User: The target is the transcriptional repressor NrdR from Bacillota.

Target sequence: MKCIYCDFPESKVVDSRPVDEGTSIRRRRECLKCGKRFTTYEKVESLPVFVIKKDGKREVFDIEKIKKGIVKACEKREVSFQDIEDLINEIERSVYNAPSQEITSHEVGEIVMEGLRKLDEVAYVRFASVYRQFKDINTFKEELNKLLTEK

Starting minibinder: RRSRRSRRRRRLFRILLALLPSIADDFGGDGAELVRVLKESGGRPSDRSISVLNRIIRIFENSDSPDGRLLRGIAAQMKELFEEQ

Backbone model:
């Protein structure tokens, strides 16, 4: 790897350790010319997944948008930070396993709702009420009844 | 099949009680009393519990917030379950 100080094209690894729960490798490198040390991070390359919106527009999948929605739905709930993080990681894996690197916004929403159902019933209903955009009282009653009669 | 309506009513009741504190400011001074009456009812029909559900529906009749719309809808659904017994 190229030295960040003198641009010499070769450096050696002098230390490696896993970080970020084993998803990255932190490496200390030493330039073979100037001897200065610097740090690099090795991560698995991930291809972007595109979310196909209802209007046909394409948007790059952004897990932070999903995380904000989940945190909002869990507001004032007795749900641990670890359980939320585990759910977010599960959702991310499901989305990145999508064939052809594409997924509909509907499919993403269903993945999130299924995970929330297992985590907290109130958070599930709060998220669903926003996600399904209940427009009138009769539509709301029908959708709420479906949500509450499911496993 | 006997307990399906009862399970649905209890789930609605739990969700209703969990949401009320998050929007207690919209109740004014009566919020604590409404929560108390609902808790004592156990989600069962009574003149007092129906009165509380009706008040929730009225307070949030024109609400634009997701929690307000959800709370109104839950209260309406519980009232319907009470009337179908």
């Amino acid at each position: 790897m190229k030295c960040i100080y003198c641009d010499f094209p070769e450096s050696k690894v002098v230390d490696s350790r896993p970080v970020d729960e084993g998803t990255s490798i932190r490496r200390r490198r030493e330039c073979l010319k100037c001897g200065k040390r610097f740090t690099t991070y090795e991560k698995v390359e991930s291809l972007p997944v595109f979310v196909i919106k209802k209007d046909g527009k394409r948007e790059v999948f952004d897990i932070e948008k999903i995380k904000k929605g989940i945190v909002k739905a869990c507001e004032k709930r007795e749900v641990s930070f670890q359980d939320i993080e585990d759910l977010i990681n599960e959702i991310e894996r499901s989305v990145y396993n999508a064939p052809s690197q594409e997924i509909t916004s509907h499919e993403v929403g269903e993945i999130v709702m299924e995970g929330l159902r297992k985590l907290d019933e109130v958070a599930y209903v709060r998220f669903a009420s926003v996600y399904r955009q209940f427009k009138d009282i009769n539509t709301f009653k029908e959708e709420l009844n479906k949500l509450l009669t499911e496993k | 099949r006997r307990s399906r309506r009862s399970r649905r009513r209890r789930r609605l009741f739990r969700i209703l009680l969990a949401l009320l504190p998050s929007i207690a400011d919209d109740f004014g001074g009566d919020g604590a009393e409404l929560v108390r009456v609902l808790k004592e009812s156990g989600g069962r029909p009574s003149d007092r519990s129906i009165s509380v559900l009706n008040r929730i529906i009225r307070i949030f009749e024109n609400s634009d917030s997701p929690d307000g719309r959800l709370l109104r809808g839950i209260a309406a659904q519980m009232k319907e379950l009470f009337e179908e017994q």

Reply: All structures and binding effects here are computed predictions, not measurements.

User: What happens with Leu19 to Ile and Ile74 to Leu in the binder?

Reply: The rank is essentially unchanged, so the starting design remains the reference. On binder helix 1, Ile19 keeps leucine's contact with the target's Val122 but loses Arg126. On helix 4, Leu74 fits more closely against the target's Phe140 and Leu144. The loss and gain may cancel.

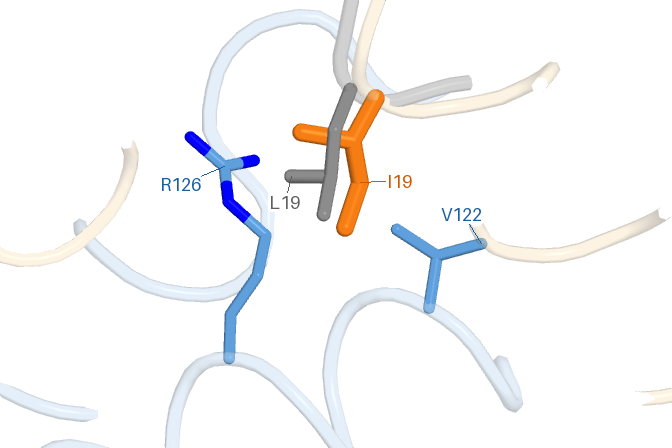
Leu19 to Ile near target Val122 and Arg126, with the old side chain gray, the new one orange and target residues blue. Here and below, any dashes link polar atoms that lie close in one sampled model; only those that persist from model to model count as bonds in the text.

User: And Pro66 to Ile with Asp67 to Gln?

Reply: This variant ranks far lower. In the reference, Pro66 rests on the target's Val130 and Asp67 forms a salt bridge with its Arg126. The variant has no reliable placement, perhaps from losing proline's rigidity or aspartate's charge.

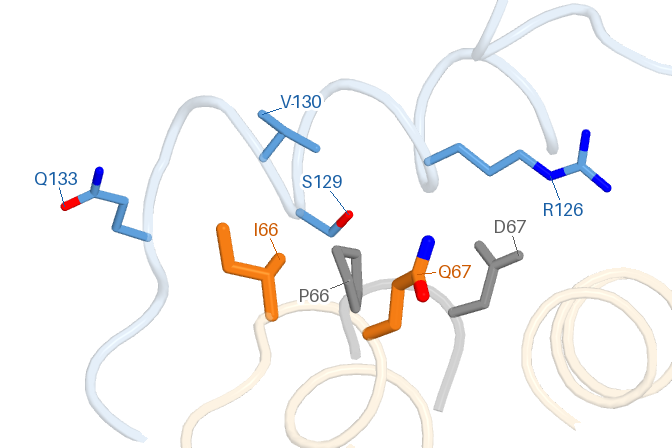
Pro66 to Ile and Asp67 to Gln, with target Arg126, Ser129, Val130 and Gln133.

User: What about Leu19 to His and Arg69 to Met?

Reply: The predicted effect is strongly negative, and the docking becomes uncertain. Polar histidine may suit the target's Val122 poorly. Arg69 only grazes the target's Phe134 and Phe140, making it the less likely cause.

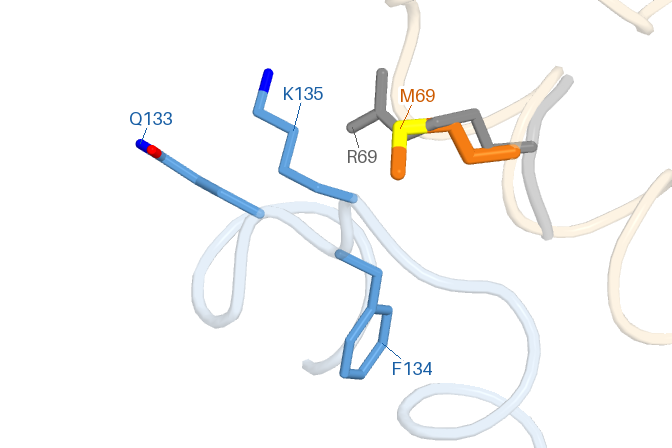
Arg69 to Met, with target Gln133, Phe134 and Lys135.

User: How do Pro66 to Leu and Asp67 to Asn fare?

Reply: They rank lower, without a dependable binding geometry. Asparagine resembles aspartate in size but cannot form its salt bridge with the target's Arg126. The proline against target Val130 also goes, so either replacement could be responsible.

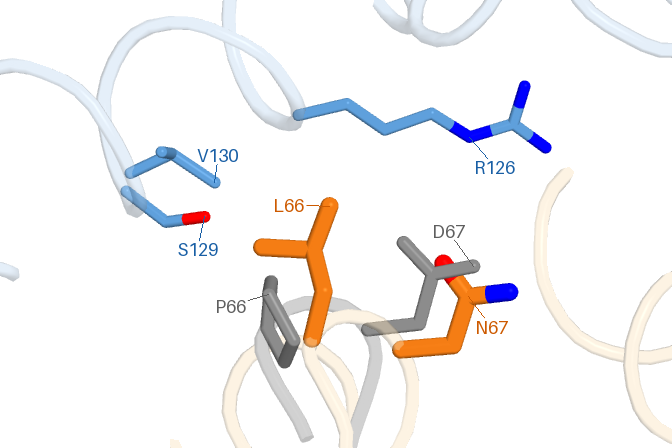
Pro66 to Leu and Asp67 to Asn, with target Arg126, Ser129 and Val130.

User: Suppose we combine Leu12 to Glu, Ile15 to Phe, Leu70 to Lys and Ile74 to Val?

Reply: That ranks far lower, with no trustworthy pose. Leu12 normally meets the target's Leu144 and Leu148, and Leu70 its Val125, Arg126 and Phe140. Burying charges there is probably costly. Phe15 also adds bulk by target Glu121 and Val122, while Val74 shortens a side chain that scarcely reaches the target.

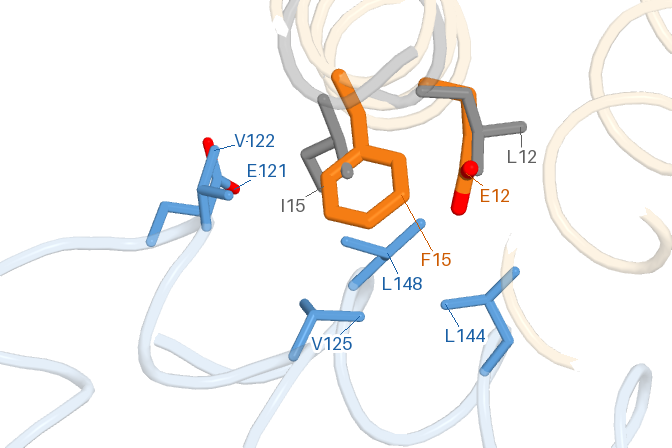
Ile15 to Phe and Leu12 to Glu, overlaid on the reference pose, with target Glu121, Val122, Val125, Leu144 and Leu148.

User: And Leu12 to Phe with Leu70 to Lys?

Reply: Again the predicted effect is strongly negative and the placement unclear. Position 12 stays nonpolar this time, which casts suspicion on Lys70, a positive charge beside the target's Arg126. Phe12 could also crowd the target's leucines.

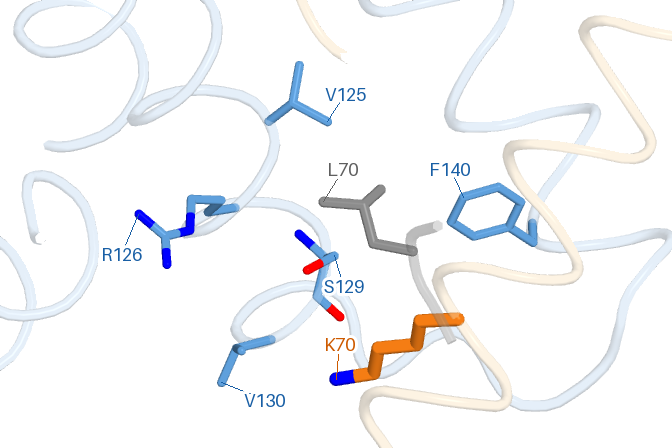
Leu70 to Lys, overlaid on the reference pose, with target Val125, Arg126, Ser129, Val130 and Phe140.

User: What do Ser22 to Thr and Gln77 to Val do?

Reply: The variant ranks higher and becomes the reference. Gln77 only brushes the target's Lys141, whereas Val77 nestles against Ile137, Phe140 and Lys141, plausibly suiting that largely nonpolar patch. Position 22 shifts from target Lys76 to Arg126, adding a backbone hydrogen bond. Binder Leu16 also reaches target Phe140, although Asp67 loses its salt bridge.

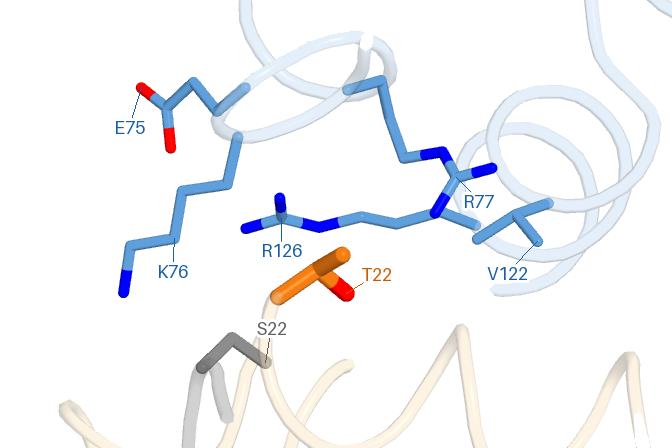
Ser22 to Thr, with target Glu75, Lys76, Arg77, Val122 and Arg126.

User: How about Leu16 to Val and Leu70 to Val?

Reply: This ranks far lower and yields no convincing complex. Both leucines touch the target's Phe140, and Leu70 also meets its Arg126 and Ser129. Valine may be too short, and it favors helices less.

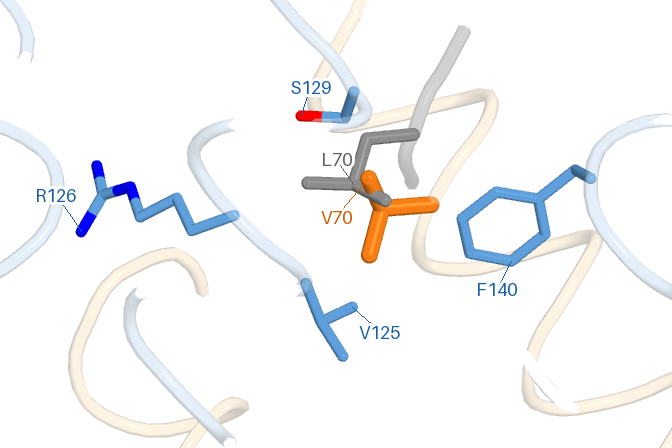
Leu70 to Val, with target Val125, Arg126, Ser129 and Phe140.

User: What of Arg8 to Leu and Pro21 to Lys?

Reply: The rank holds about level, so the reference stays. Leu8 makes less contact with the target's Leu148 than arginine does, and Lys21 loses proline's backbone hydrogen bond to target Lys76. The target's Arg126 releases Thr22 but regains Asp67, possibly compensating.

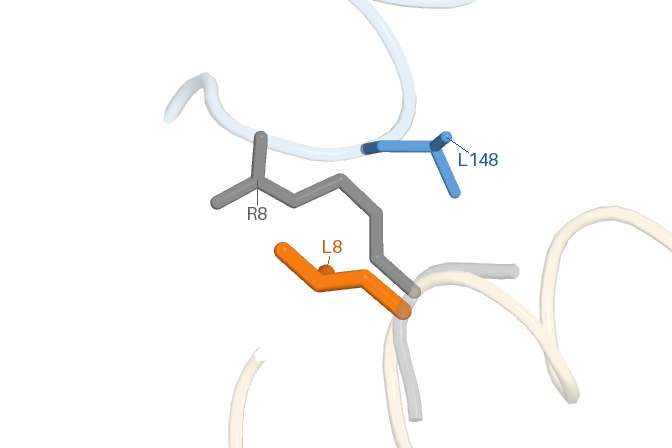
Arg8 to Leu, with target Leu148.

User: And Arg8 to Phe with Ile15 to Leu?

Reply: The predicted effect is positive, making this the reference. Phe8 extends arginine's contact with the target's Leu148 to Asn145 and Thr149. Leu15 settles against target Glu121, Val122 and Leu148, which isoleucine only skims in the previous reference. Better packing at either position may outweigh the hydrogen bonds lost by binder Thr22 and Arg69.

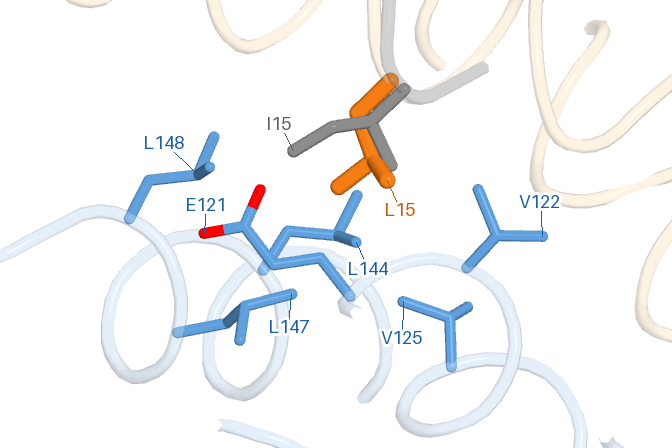
Ile15 to Leu, with target Glu121, Val122, Val125, Leu144, Leu147 and Leu148.

User: What happens with Leu15 to Thr, Pro21 to Glu, Ile23 to Asn and Arg69 to Phe?

Reply: Together they rank far lower, leaving the pose unresolved. Smaller, polar threonine probably cannot fill leucine's place by the target's Val122 and Leu148. The other replaced residues touch the target only lightly, but they may contribute too.

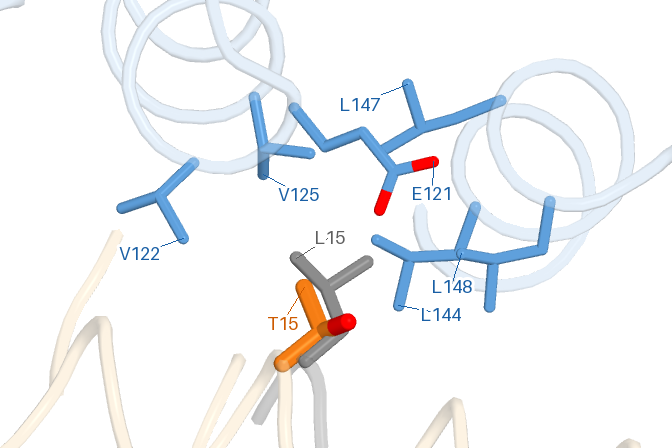
Leu15 to Thr, with target Glu121, Val122, Val125, Leu144, Leu147 and Leu148.

User: How does Asp25 to Ala with Leu70 to Tyr compare?

Reply: Its predicted effect is strongly negative, with no credible docking. Alanine cannot keep Asp25's salt bridge to the target's Lys76, and tyrosine may be too bulky for leucine's space among target Arg126, Ser129 and Phe140.

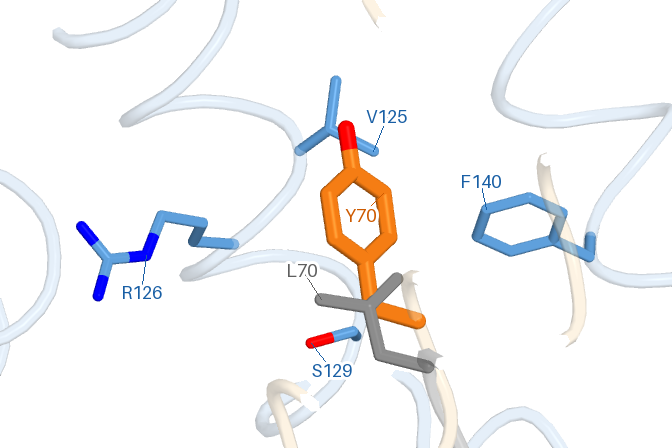
Leu70 to Tyr, with target Val125, Arg126, Ser129 and Phe140.

User: What about Arg69 to Met and Gly73 to Leu?

Reply: This variant ranks higher and takes over as the reference. Gly73 hardly reaches the target's Phe140, while Leu73 lies against Phe134, Asp136, Ile137 and Phe140. Filling that space, with a residue that also favors helices, is the likely benefit. Met69 stays peripheral, like the arginine.

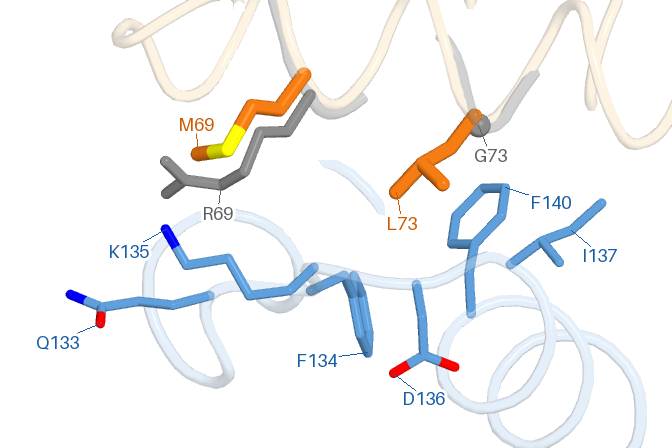
Gly73 to Leu and Arg69 to Met, with target Gln133, Phe134, Lys135, Asp136, Ile137 and Phe140.

User: And Leu19 to Thr, Ile59 to Gln, Glu61 to Arg and Arg72 to Tyr?

Reply: The predicted effect is positive, and all four pass into the reference. Thr19 keeps the target's Val122 but gives up Arg126 and Val125, the latter now met by Leu15. Tyr72 loses arginine's hydrogen bond to the backbone of target Lys135, and positions 59 and 61, on helix 3, make no lasting target contact. The contacts do not explain the gain.

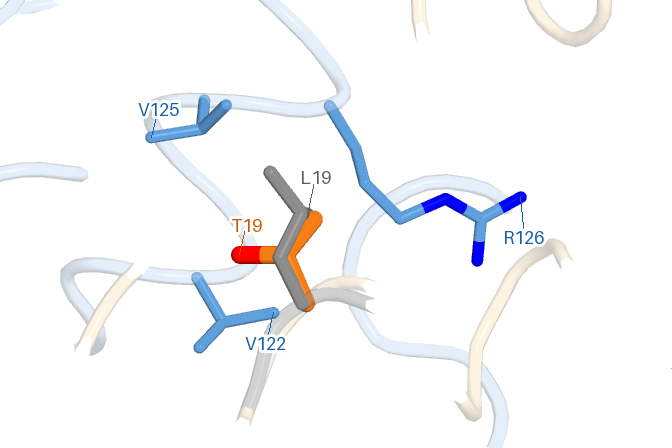
Leu19 to Thr, with target Val122, Val125 and Arg126.

User: What do Arg9 to Asn and Glu80 to Gln change?

Reply: The rank barely moves, and the reference is kept. Position 9 has no stable target contact either way. Gln80 trades a salt bridge with the target's Lys141 for a hydrogen bond, and both it and Val77 lose target Ile137. The charge at position 80 seems dispensable.

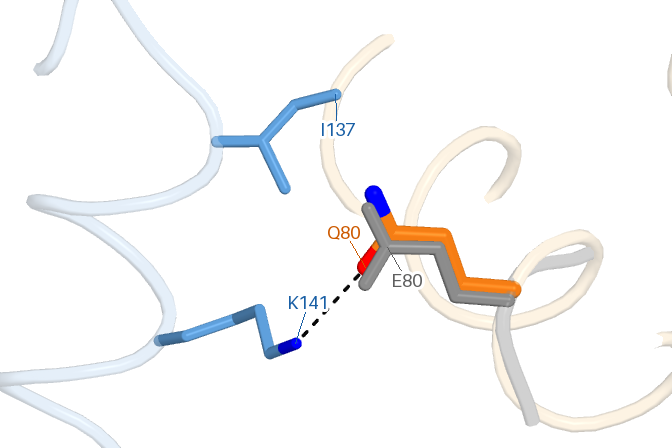
Glu80 to Gln, with target Ile137 and Lys141.

User: How about Thr19 to Leu, Thr22 to Ser, Arg61 to Glu and Asp67 to Leu?

Reply: That ranks lower, so the reference stands. Leu67 gives up the salt bridge to the target's Arg126, while Ser22 swaps packing there for a backbone hydrogen bond. Leu19 takes target Val125 back from Leu15, Ile74 loses target Phe140, and position 61 stays off the interface. The lost charge pair may matter, but it is not tested alone.

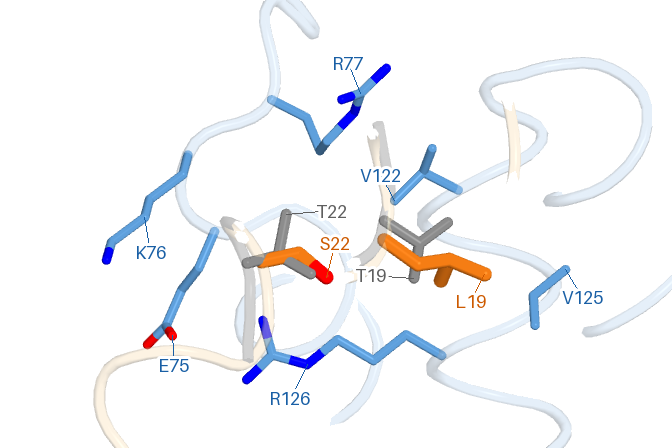
Thr22 to Ser and Thr19 to Leu, with target Glu75, Lys76, Arg77, Val122, Val125 and Arg126.

User: Which design is best overall?

Reply: The current reference, which ranks far higher than the start and has a confidently predicted interface: RRSRRSRFRRRLFRLLLATLPTIADDFGGDGAELVRVLKESGGRPSDRSISVLNRIIRQFRNSDSPDGMLLYLIAAVMKELFEEQ

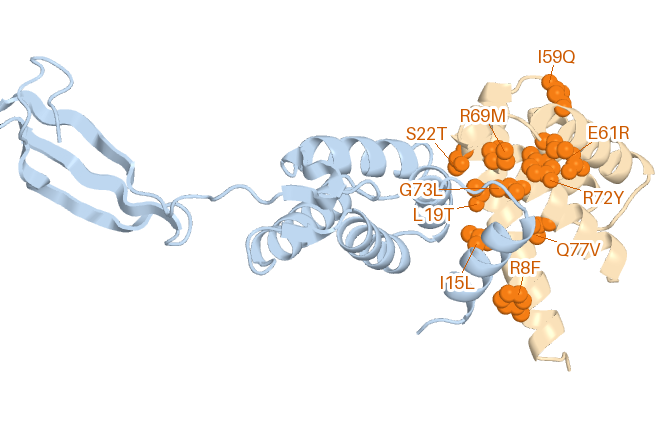
The whole final complex, with the target pale blue, the binder pale orange and side chains that differ from the start as orange spheres.

User: What does this target want from a binder?

Reply: The predictions favor nonpolar side chains along binder helices 1 and 4, though replacements come in groups, so individual credit is inferred. Helix 1 offers an aromatic ring at 8 and leucines at 12 and 15 around the target's Leu148, with threonines at 19 and 22 by its Val122 and Arg126. Leu16, Leu70, Leu73, Ile74 and Val77 surround the target's Phe140, and Pro66 covers its Val130.

Binder Arg11, Asp67 and Glu80 pair with target Glu121, Arg126 and Lys141, respectively, though glutamine also appears to serve at 80. The predictions argue against charges at 12 or 70, a small polar residue at 15, histidine at 19, and replacing Pro66 and Asp67 together. They especially favor keeping Leu70, since every variant with a shorter, bulkier or charged residue there ranks far lower.